# An Antibody Fv on a PIN Domain-Containing Protein, Residue by Residue

The target is a PIN domain-containing protein from Thermococcus, and its sequence is MRENTLLVVNTNVLFSFFGKSTTTRELIFLLSGRLISPKFAIEELYEHKNVIMKKARITPEDFESLISTLREHVMFVEEEFYAEFIPLALEITPDKDDVDFVALSLKINAPLWSNDKRLKEVDEIQVLTTKELLKILGIG

The starting antibody Fv, with each chain numbered sequentially from its first residue, is VH: EVHLVESGGALVKPGGSLKLSCAASGFTISNSYKSWVRQTPDKRLEWVATIESLLKFIYYPDSVKGQFTISRDNAKNTLYLQMSSLKSEDTAMYYCSIVDSNNPDYWGQGTSVTVSS VL: DVLMTQTPLSLPVSLGDQASISCKSSQSLVLSDDYSNLEWYLQKPGQSPKLLVYKVSNRYSGVPDRFSGSGSGTDFTLKISRVEAEDLGTYYCFQNLFNPYAFGGGTKLEIK

Predicted starting complex, target first:
Amino acid sequence: MRENTLLVVNTNVLFSFFGKSTTTRELIFLLSGRLISPKFAIEELYEHKNVIMKKARITPEDFESLISTLREHVMFVEEEFYAEFIPLALEITPDKDDVDFVALSLKINAPLWSNDKRLKEVDEIQVLTTKELLKILGIG
Amino acid sequence: EVHLVESGGALVKPGGSLKLSCAASGFTISNSYKSWVRQTPDKRLEWVATIESLLKFIYYPDSVKGQFTISRDNAKNTLYLQMSSLKSEDTAMYYCSIVDSNNPDYWGQGTSVTVSS
Amino acid sequence: DVLMTQTPLSLPVSLGDQASISCKSSQSLVLSDDYSNLEWYLQKPGQSPKLLVYKVSNRYSGVPDRFSGSGSGTDFTLKISRVEAEDLGTYYCFQNLFNPYAFGGGTKLEIK
């Protein structure tokens, strides 16, 4: 049986991809092919495009290039893929903005990569911070 | 030469417990993808537990969650399956399956578990 | 749970025939733009299962080129171009995208 372990990535982790030489960017490259997120997360990145470009000091062309690169390393899935778990995720998730990520984690039984420690209160899923992930991989 | 040898299969009464072993030789299991798969008498294959190679997370189907526990001892190069509260539905041949990027997809010969009054 | 339905349940052949085995899933196994996580196994009589094909179409090391996998979405096929005696046994498809990970019910390839 060949490995197919996936890791769900939330939007705040994806924001860090746009920063230069970040630990998050290095991990996304290292974990390429194992990362999955709701397509909603791409929409959130575009909604915050101007803030991201200002903080990262990048052009609109650079932003689009980084989005294209991100799509090569992270699988983005439609809501229909995890929709049946949205009602349960609504019941158990502290912040409604995280519901799609929790629902996806439940659907595929995959850990959620997030630095929001409130999500660790959701007993139904496994939540990893960036620091925990580095420790597991023997990097940090 | 590389192989996996399962052991610990037995006849047990319903409600009993059993611990299966899968001893690996010729390669190191510490960074491998490790699974248990069972084959019921009707020849159906059923996945029952996994320890993944990279993140070391452990997965079970709901049907055995809370009943079975997968573990390993890297120093003994051995994979384990602890089974409790056994039912007749758990009667099967139990195989271990181990793979990583540097090694072939290995399966043992299986060990037989029978749960009967 | 995702159902993995194999047809036929039994496939009688003569040596040298082409064989084709179907595996259908009750849900699409496509994630976003690619699907990669359907496997095929052969269990010969008296043996444990052995991997033949991974990620739909990739032959595992040492598997003869007469085996080919194809498919997408919910429909997958394993073809054997010229059946040999060592190919006899039971074939299983397997998905490990959705919990619980699941095998098909098996297809027995046997001599007429």

Structures and binding effects in this document are all computed, not measured.

## CDR-L1 and CDR-L3 against the target's helices and strands

The first variant combines heavy-chain L54V, light-chain L31N and light-chain F94L. It underperforms the starting design in silico by a wide margin, so the starting design remains the current lead. In that lead, light-chain L31 (CDR-L1) lies against the target's I36, M75, V77 and F81, heavy-chain L54 (CDR-H2) meets R34 and L137, and light-chain F94 (CDR-L3) covers M1. The variant has no reliable modelled pose, so its new contacts cannot be read. One plausible factor is N31, which sets a polar side chain among hydrophobic ones, but the three substitutions cannot be separated.

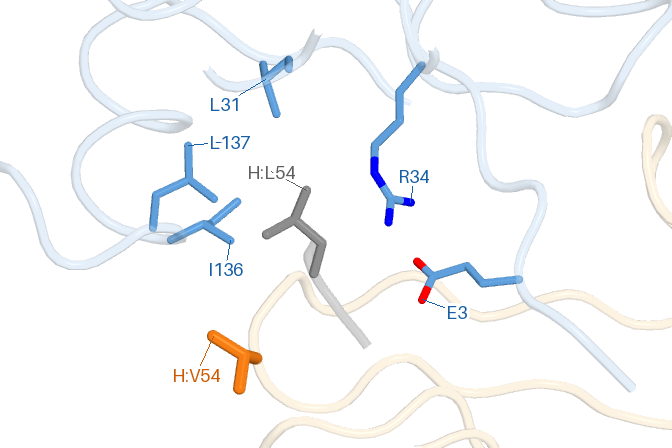
Heavy-chain L54V laid onto the earlier design's pose, with the old side chain in gray, the new one in orange and the target's E3, L31, R34, I136 and L137 in blue. Dashes in these pictures mark polar contacts in a single prediction; the text counts only contacts that most of the models share.

The next variant carries light-chain Q27D, F94Y and N99D. Its predicted affinity decreases sharply, and the current lead is unchanged. Before the change, Q27 (CDR-L1) hydrogen-bonds to the target's K107, F94 packs against M1, and N99 (CDR-L3) rests on N109. D27 would bring a negative charge toward the positive K107, which on charge alone ought to help. The loss therefore has no clear explanation in the contacts, and the variant's own pose is too uncertain to supply one.

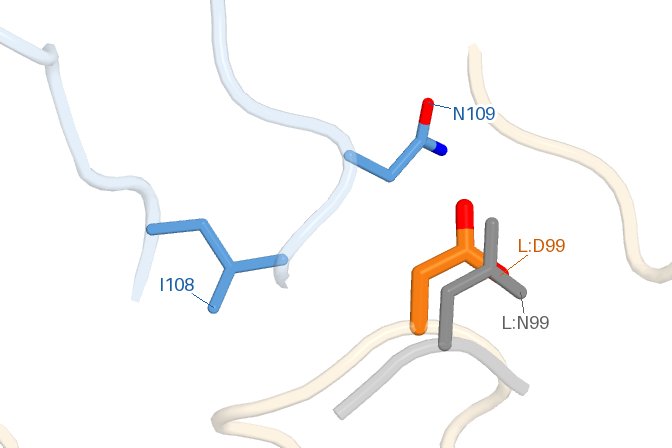
Light-chain N99D laid onto the earlier design's pose, near the target's I108 and N109.

Heavy-chain S53T and light-chain L31F are tried together next. This variant also ranks far worse than the current lead, which stays in place. S53 (CDR-H2) hydrogen-bonds to the target's E3, while L31 makes the hydrophobic contacts already described. F31 is still hydrophobic but bulkier than leucine, so it may not fit the same space. That remains a guess, because the modelled pose is unreliable and S53T changes at the same time.

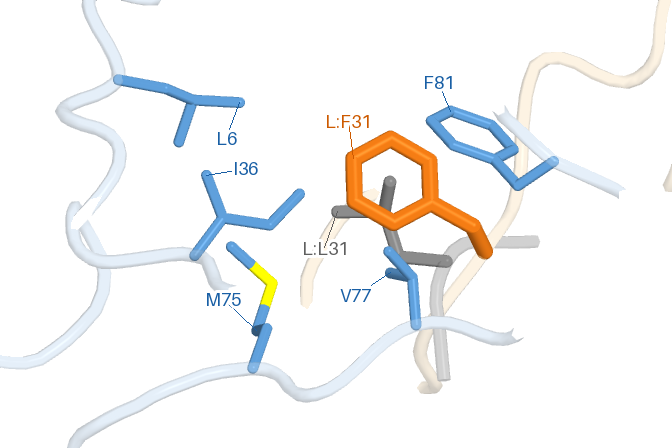
Light-chain L31F, with the target's L6, I36, M75, V77 and F81.

Another variant joins heavy-chain S53P and Y59F with light-chain L31K. Predicted affinity again decreases by a large amount, and nothing is carried forward. Y59 (CDR-H2) starts out against the target's T5 and N109, S53 bonds to E3, and L31 sits among I36, M75, V77 and F81. K31 would place a positive charge among those hydrophobic side chains, a likely penalty. With no dependable pose, the shares of S53P and Y59F stay unknown.

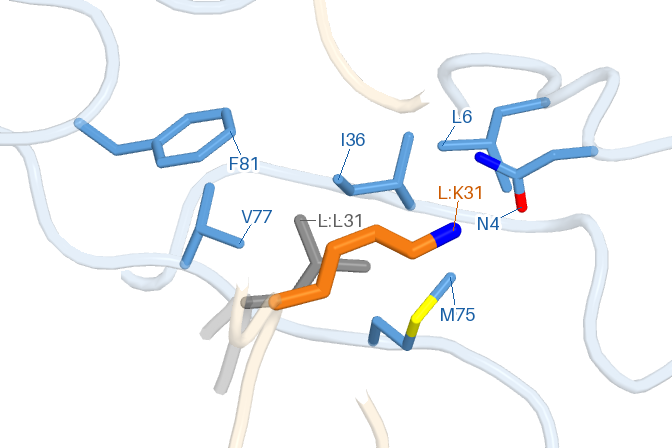
Light-chain L31K laid onto the earlier design's pose, beside the target's N4, L6, I36, M75, V77 and F81.

## CDR-H2 beside the target's E3, T5 and Q126

Here heavy-chain E52R and S53N change two neighbors in CDR-H2. The variant ranks worse, though not as drastically as those before it, and the current lead holds. E52 hydrogen-bonds to the target's T5 and packs on it, but also sits close to E3, a residue of the same charge. Replacing E52 with a positive arginine looks as if it should relieve that repulsion, yet the prediction goes the other way. The pose is too uncertain to show why, or which of the two substitutions matters more.

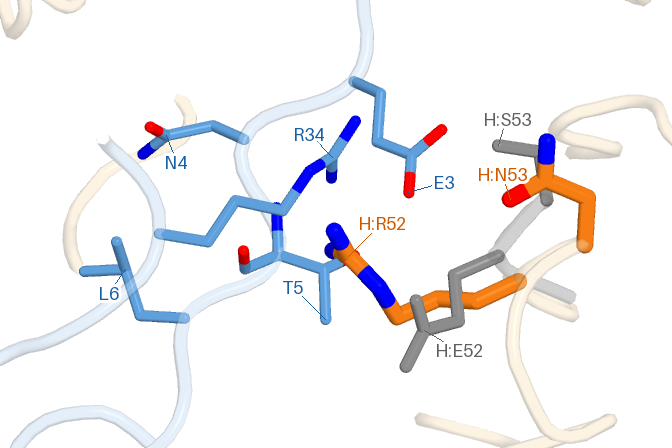
Heavy-chain E52R and S53N laid onto the earlier design's pose, near the target's E3, N4, T5, L6 and R34.

The next variant pairs heavy-chain F57N with light-chain N99Q. It outperforms the current lead by a wide margin in silico, and both substitutions are carried forward. F57 (CDR-H2) packs on the target's P111, Q126 and L128; N57 gives up that packing for a hydrogen bond to Q126. Q99 keeps the contact with N109 and adds a hydrogen bond to it. Elsewhere, heavy-chain L54 gains T5 and heavy-chain L55 gains P111. Matching polar amide side chains to polar target residues probably helps, though the gain belongs to the pair.

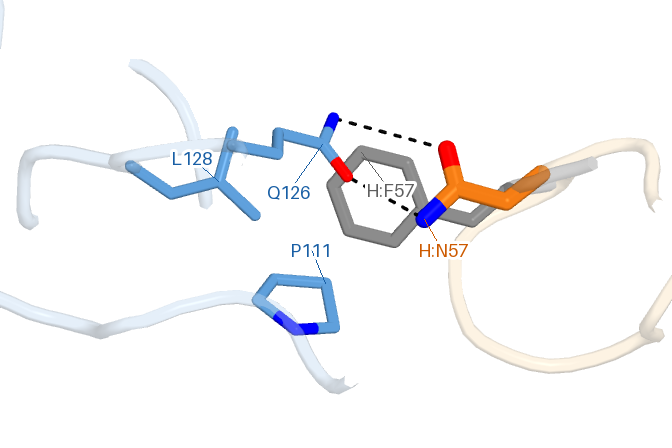
Heavy-chain F57N, with the target's P111, Q126 and L128.

## The target's N-terminus, from M1

Light-chain F94S is a single substitution in CDR-L3. Predicted affinity decreases greatly, and F94 is kept. In the current lead, F94 packs on the target's M1. Serine is small and polar, so it probably cannot replace that hydrophobic contact. The variant's pose is not trustworthy, but because nothing else changes, the loss can be assigned to this position.

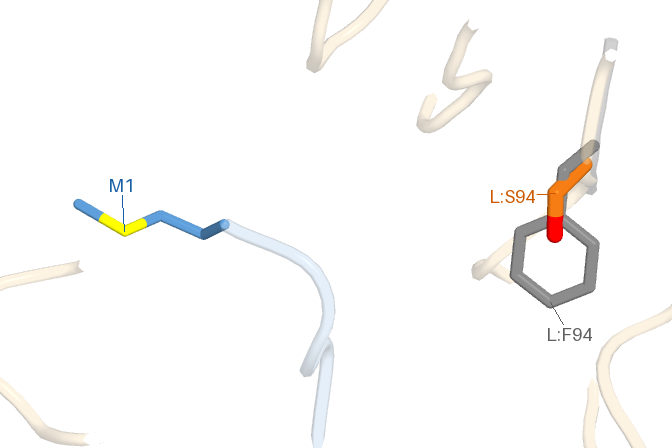
Light-chain F94S, beside the target's M1.

Heavy-chain Y33P, L54N and N57S come next as a trio. The variant ranks far worse, leaving the current lead as it was. Y33 (CDR-H1) packs on the target's R2 and E3. L54 touches T5, L31, R34 and L137, and its backbone hydrogen-bonds to E3. N57 holds its bond to Q126. Y33P and L54N both remove hydrophobic bulk, which may contribute, but no confident pose emerges and the three effects cannot be told apart.

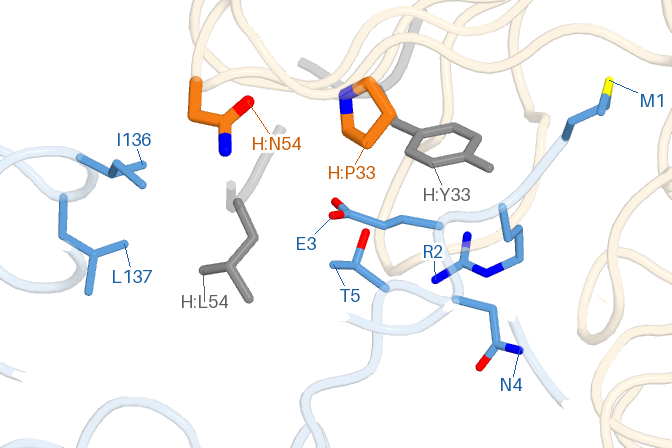
Heavy-chain L54N and Y33P laid onto the earlier design's pose, near the target's M1, R2, E3, N4, T5, I136 and L137.

## The light chain around M75 and K107

Light-chain S32I changes one residue in CDR-L1. The variant ranks level with the current lead, so S32 stays. S32 makes only marginal contact with the target's M75, whereas I32 packs on it properly. At the same time, light-chain Y35 loses its own contact with M75. The swap of one contact for another may explain why predicted affinity holds steady.

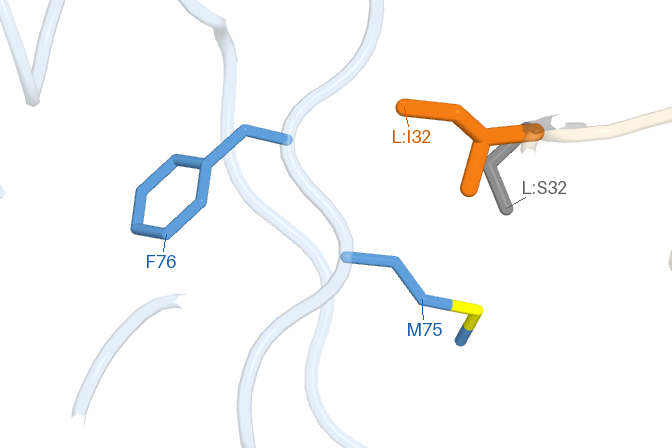
Light-chain S32I, with the target's M75 and F76.

Light-chain F98L alters CDR-L3 alone. Its predicted affinity increases, and L98 joins the current lead. F98 packs on the target's F81, K107 and I108, while the smaller L98 keeps only K107. Heavy-chain L55 picks up a contact with I136. Fewer direct contacts would not suggest a gain, so the contacts leave this improvement largely unexplained.

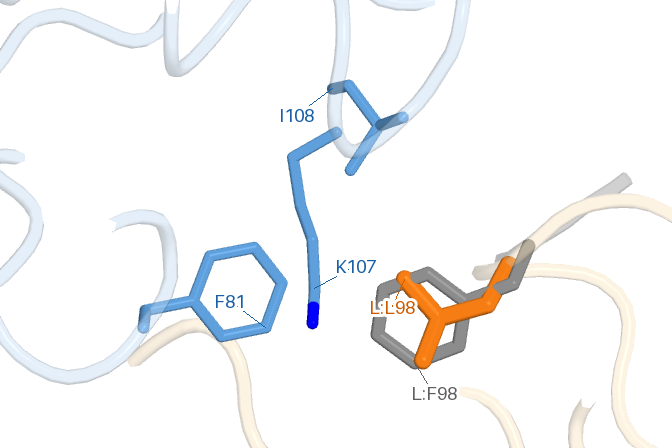
Light-chain F98L, with the target's F81, K107 and I108.

## CDR-H2 again, and the light chain near N4 and L6

Heavy-chain L54F is combined with light-chain Y101E. This variant underperforms badly in silico, and neither substitution is kept. L54 now packs on the target's T5, L31 and L137, while Y101 (CDR-L3) has no steady contact with the target. Phenylalanine is bulkier than leucine and may not fit at position 54. The pose is unreliable, however, and Y101E, which adds a negative charge, could also be responsible.

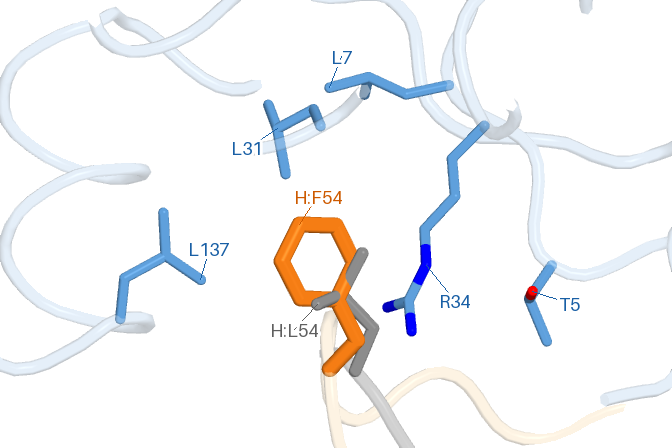
Heavy-chain L54F, near the target's T5, L7, L31, R34 and L137.

Light-chain N37Q lengthens a CDR-L1 side chain while keeping its amide group. Predicted affinity is essentially unchanged, and N37 is retained. Both N37 and Q37 only graze the target's N4, so a similar result is unsurprising.

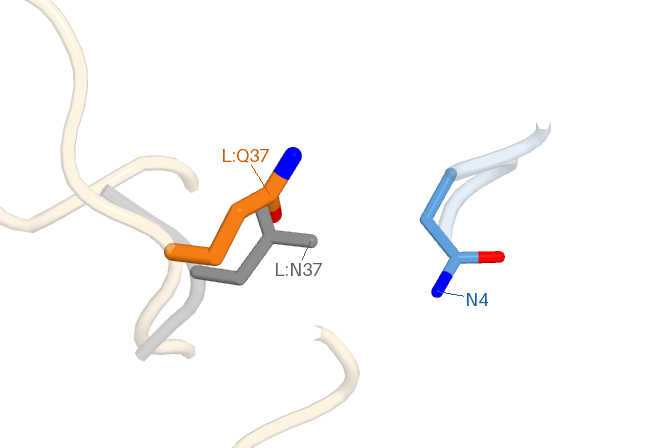
Light-chain N37Q, beside the target's N4.

Heavy-chain E52D and L54I are made together with light-chain V30Y. The variant ranks better, and all three substitutions enter the current lead. D52 still packs on the target's T5 and still sits near the like-charged E3. I54 gives up L31 and L137 but meets E3 and R34 as well as T5. Y30 (CDR-L1), like V30, has only a slight contact with F81. Heavy-chain L55 gains T5 and loses I136. These exchanges do not clearly account for the gain, nor show which substitution drives it.

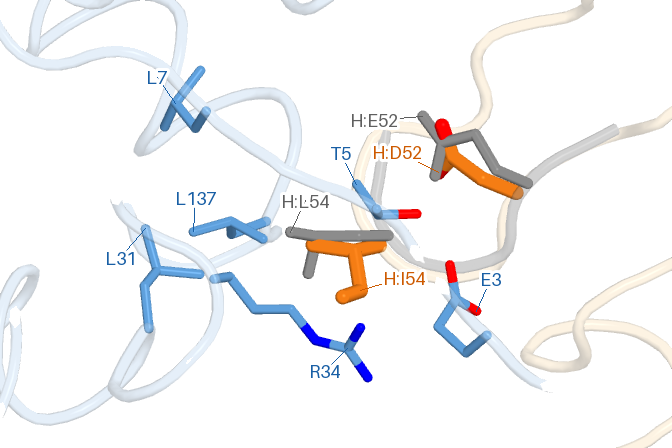
Heavy-chain L54I and E52D, with the target's E3, T5, L7, L31, R34 and L137.

Heavy-chain S53K is paired with light-chain Y35L. The variant ranks worse, and the current lead stands. S53 hydrogen-bonds to the target's E3 through both its backbone and its side chain; K53 keeps only the backbone bond. L35 retains Y35's contacts with L6 and M75, but heavy-chain Y59 loses N109. The missing side-chain bond to E3 may matter more than lysine's opposite charge, though Y35L could also contribute.

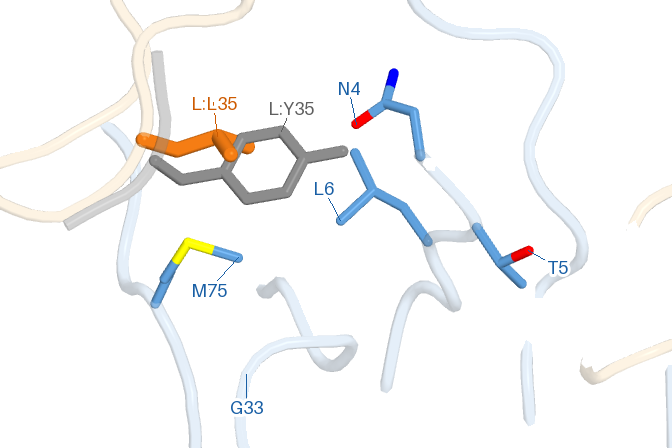
Light-chain Y35L, near the target's N4, T5, L6, G33 and M75.

## The overall best design

The overall best is the variant that introduced heavy-chain D52 and I54 and light-chain Y30, on top of heavy-chain N57 and light-chain Q99 and L98. It ranks far better than the starting design in silico, and its sequence is VH: EVHLVESGGALVKPGGSLKLSCAASGFTISNSYKSWVRQTPDKRLEWVATIDSILKNIYYPDSVKGQFTISRDNAKNTLYLQMSSLKSEDTAMYYCSIVDSNNPDYWGQGTSVTVSS VL: DVLMTQTPLSLPVSLGDQASISCKSSQSLYLSDDYSNLEWYLQKPGQSPKLLVYKVSNRYSGVPDRFSGSGSGTDFTLKISRVEAEDLGTYYCFQNLLQPYAFGGGTKLEIK

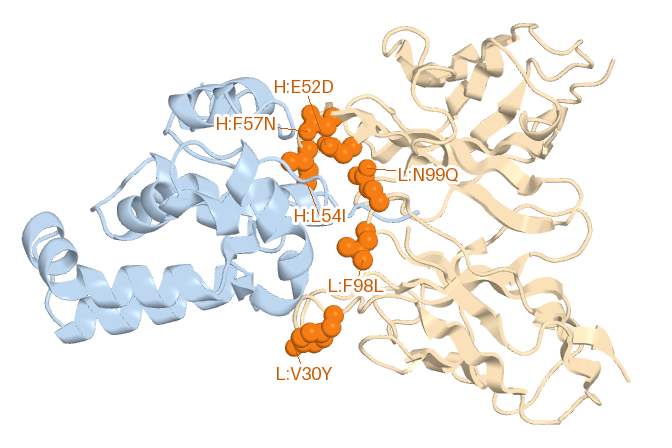
The whole final complex, with the target in pale blue, the binder in pale orange and the side chains that differ from the start as orange spheres.

## What this target wants from a binder

The clearest single lesson concerns the target's M1: the predictions favor keeping light-chain F94, since serine alone there is costly. Variants with leucine or tyrosine at 94 also fail, but alongside other changes.

For the target's M75, V77 and F81, the predictions favor a hydrophobic side chain of leucine's size at light-chain 31. Asparagine, phenylalanine and lysine all appear in failing variants, though never alone. At light-chain 98, leucine is favored over phenylalanine, and that result is isolated.

Polar target residues appear to want neutral polar partners: heavy-chain N57 for Q126 and light-chain Q99 for N109. These arrived together, so their separate worth is unknown.

Near the target's E3, the predictions favor leaving heavy-chain S53 alone; threonine, proline, asparagine and lysine all sit in losing variants, each with company. Simple charge reasoning is a poor guide here, because an acid at heavy-chain 52 survives beside E3 while the variant containing arginine loses. At heavy-chain 54, isoleucine appears in a winning variant, and valine, asparagine and phenylalanine in losing ones, again never alone.

Light-chain 32 and 37 tolerate the single substitutions tried, so they offer little leverage so far. What to avoid, on these predictions, is polarity or charge at light-chain 31, loss of the aromatic ring at light-chain 94, and changes to heavy-chain S53.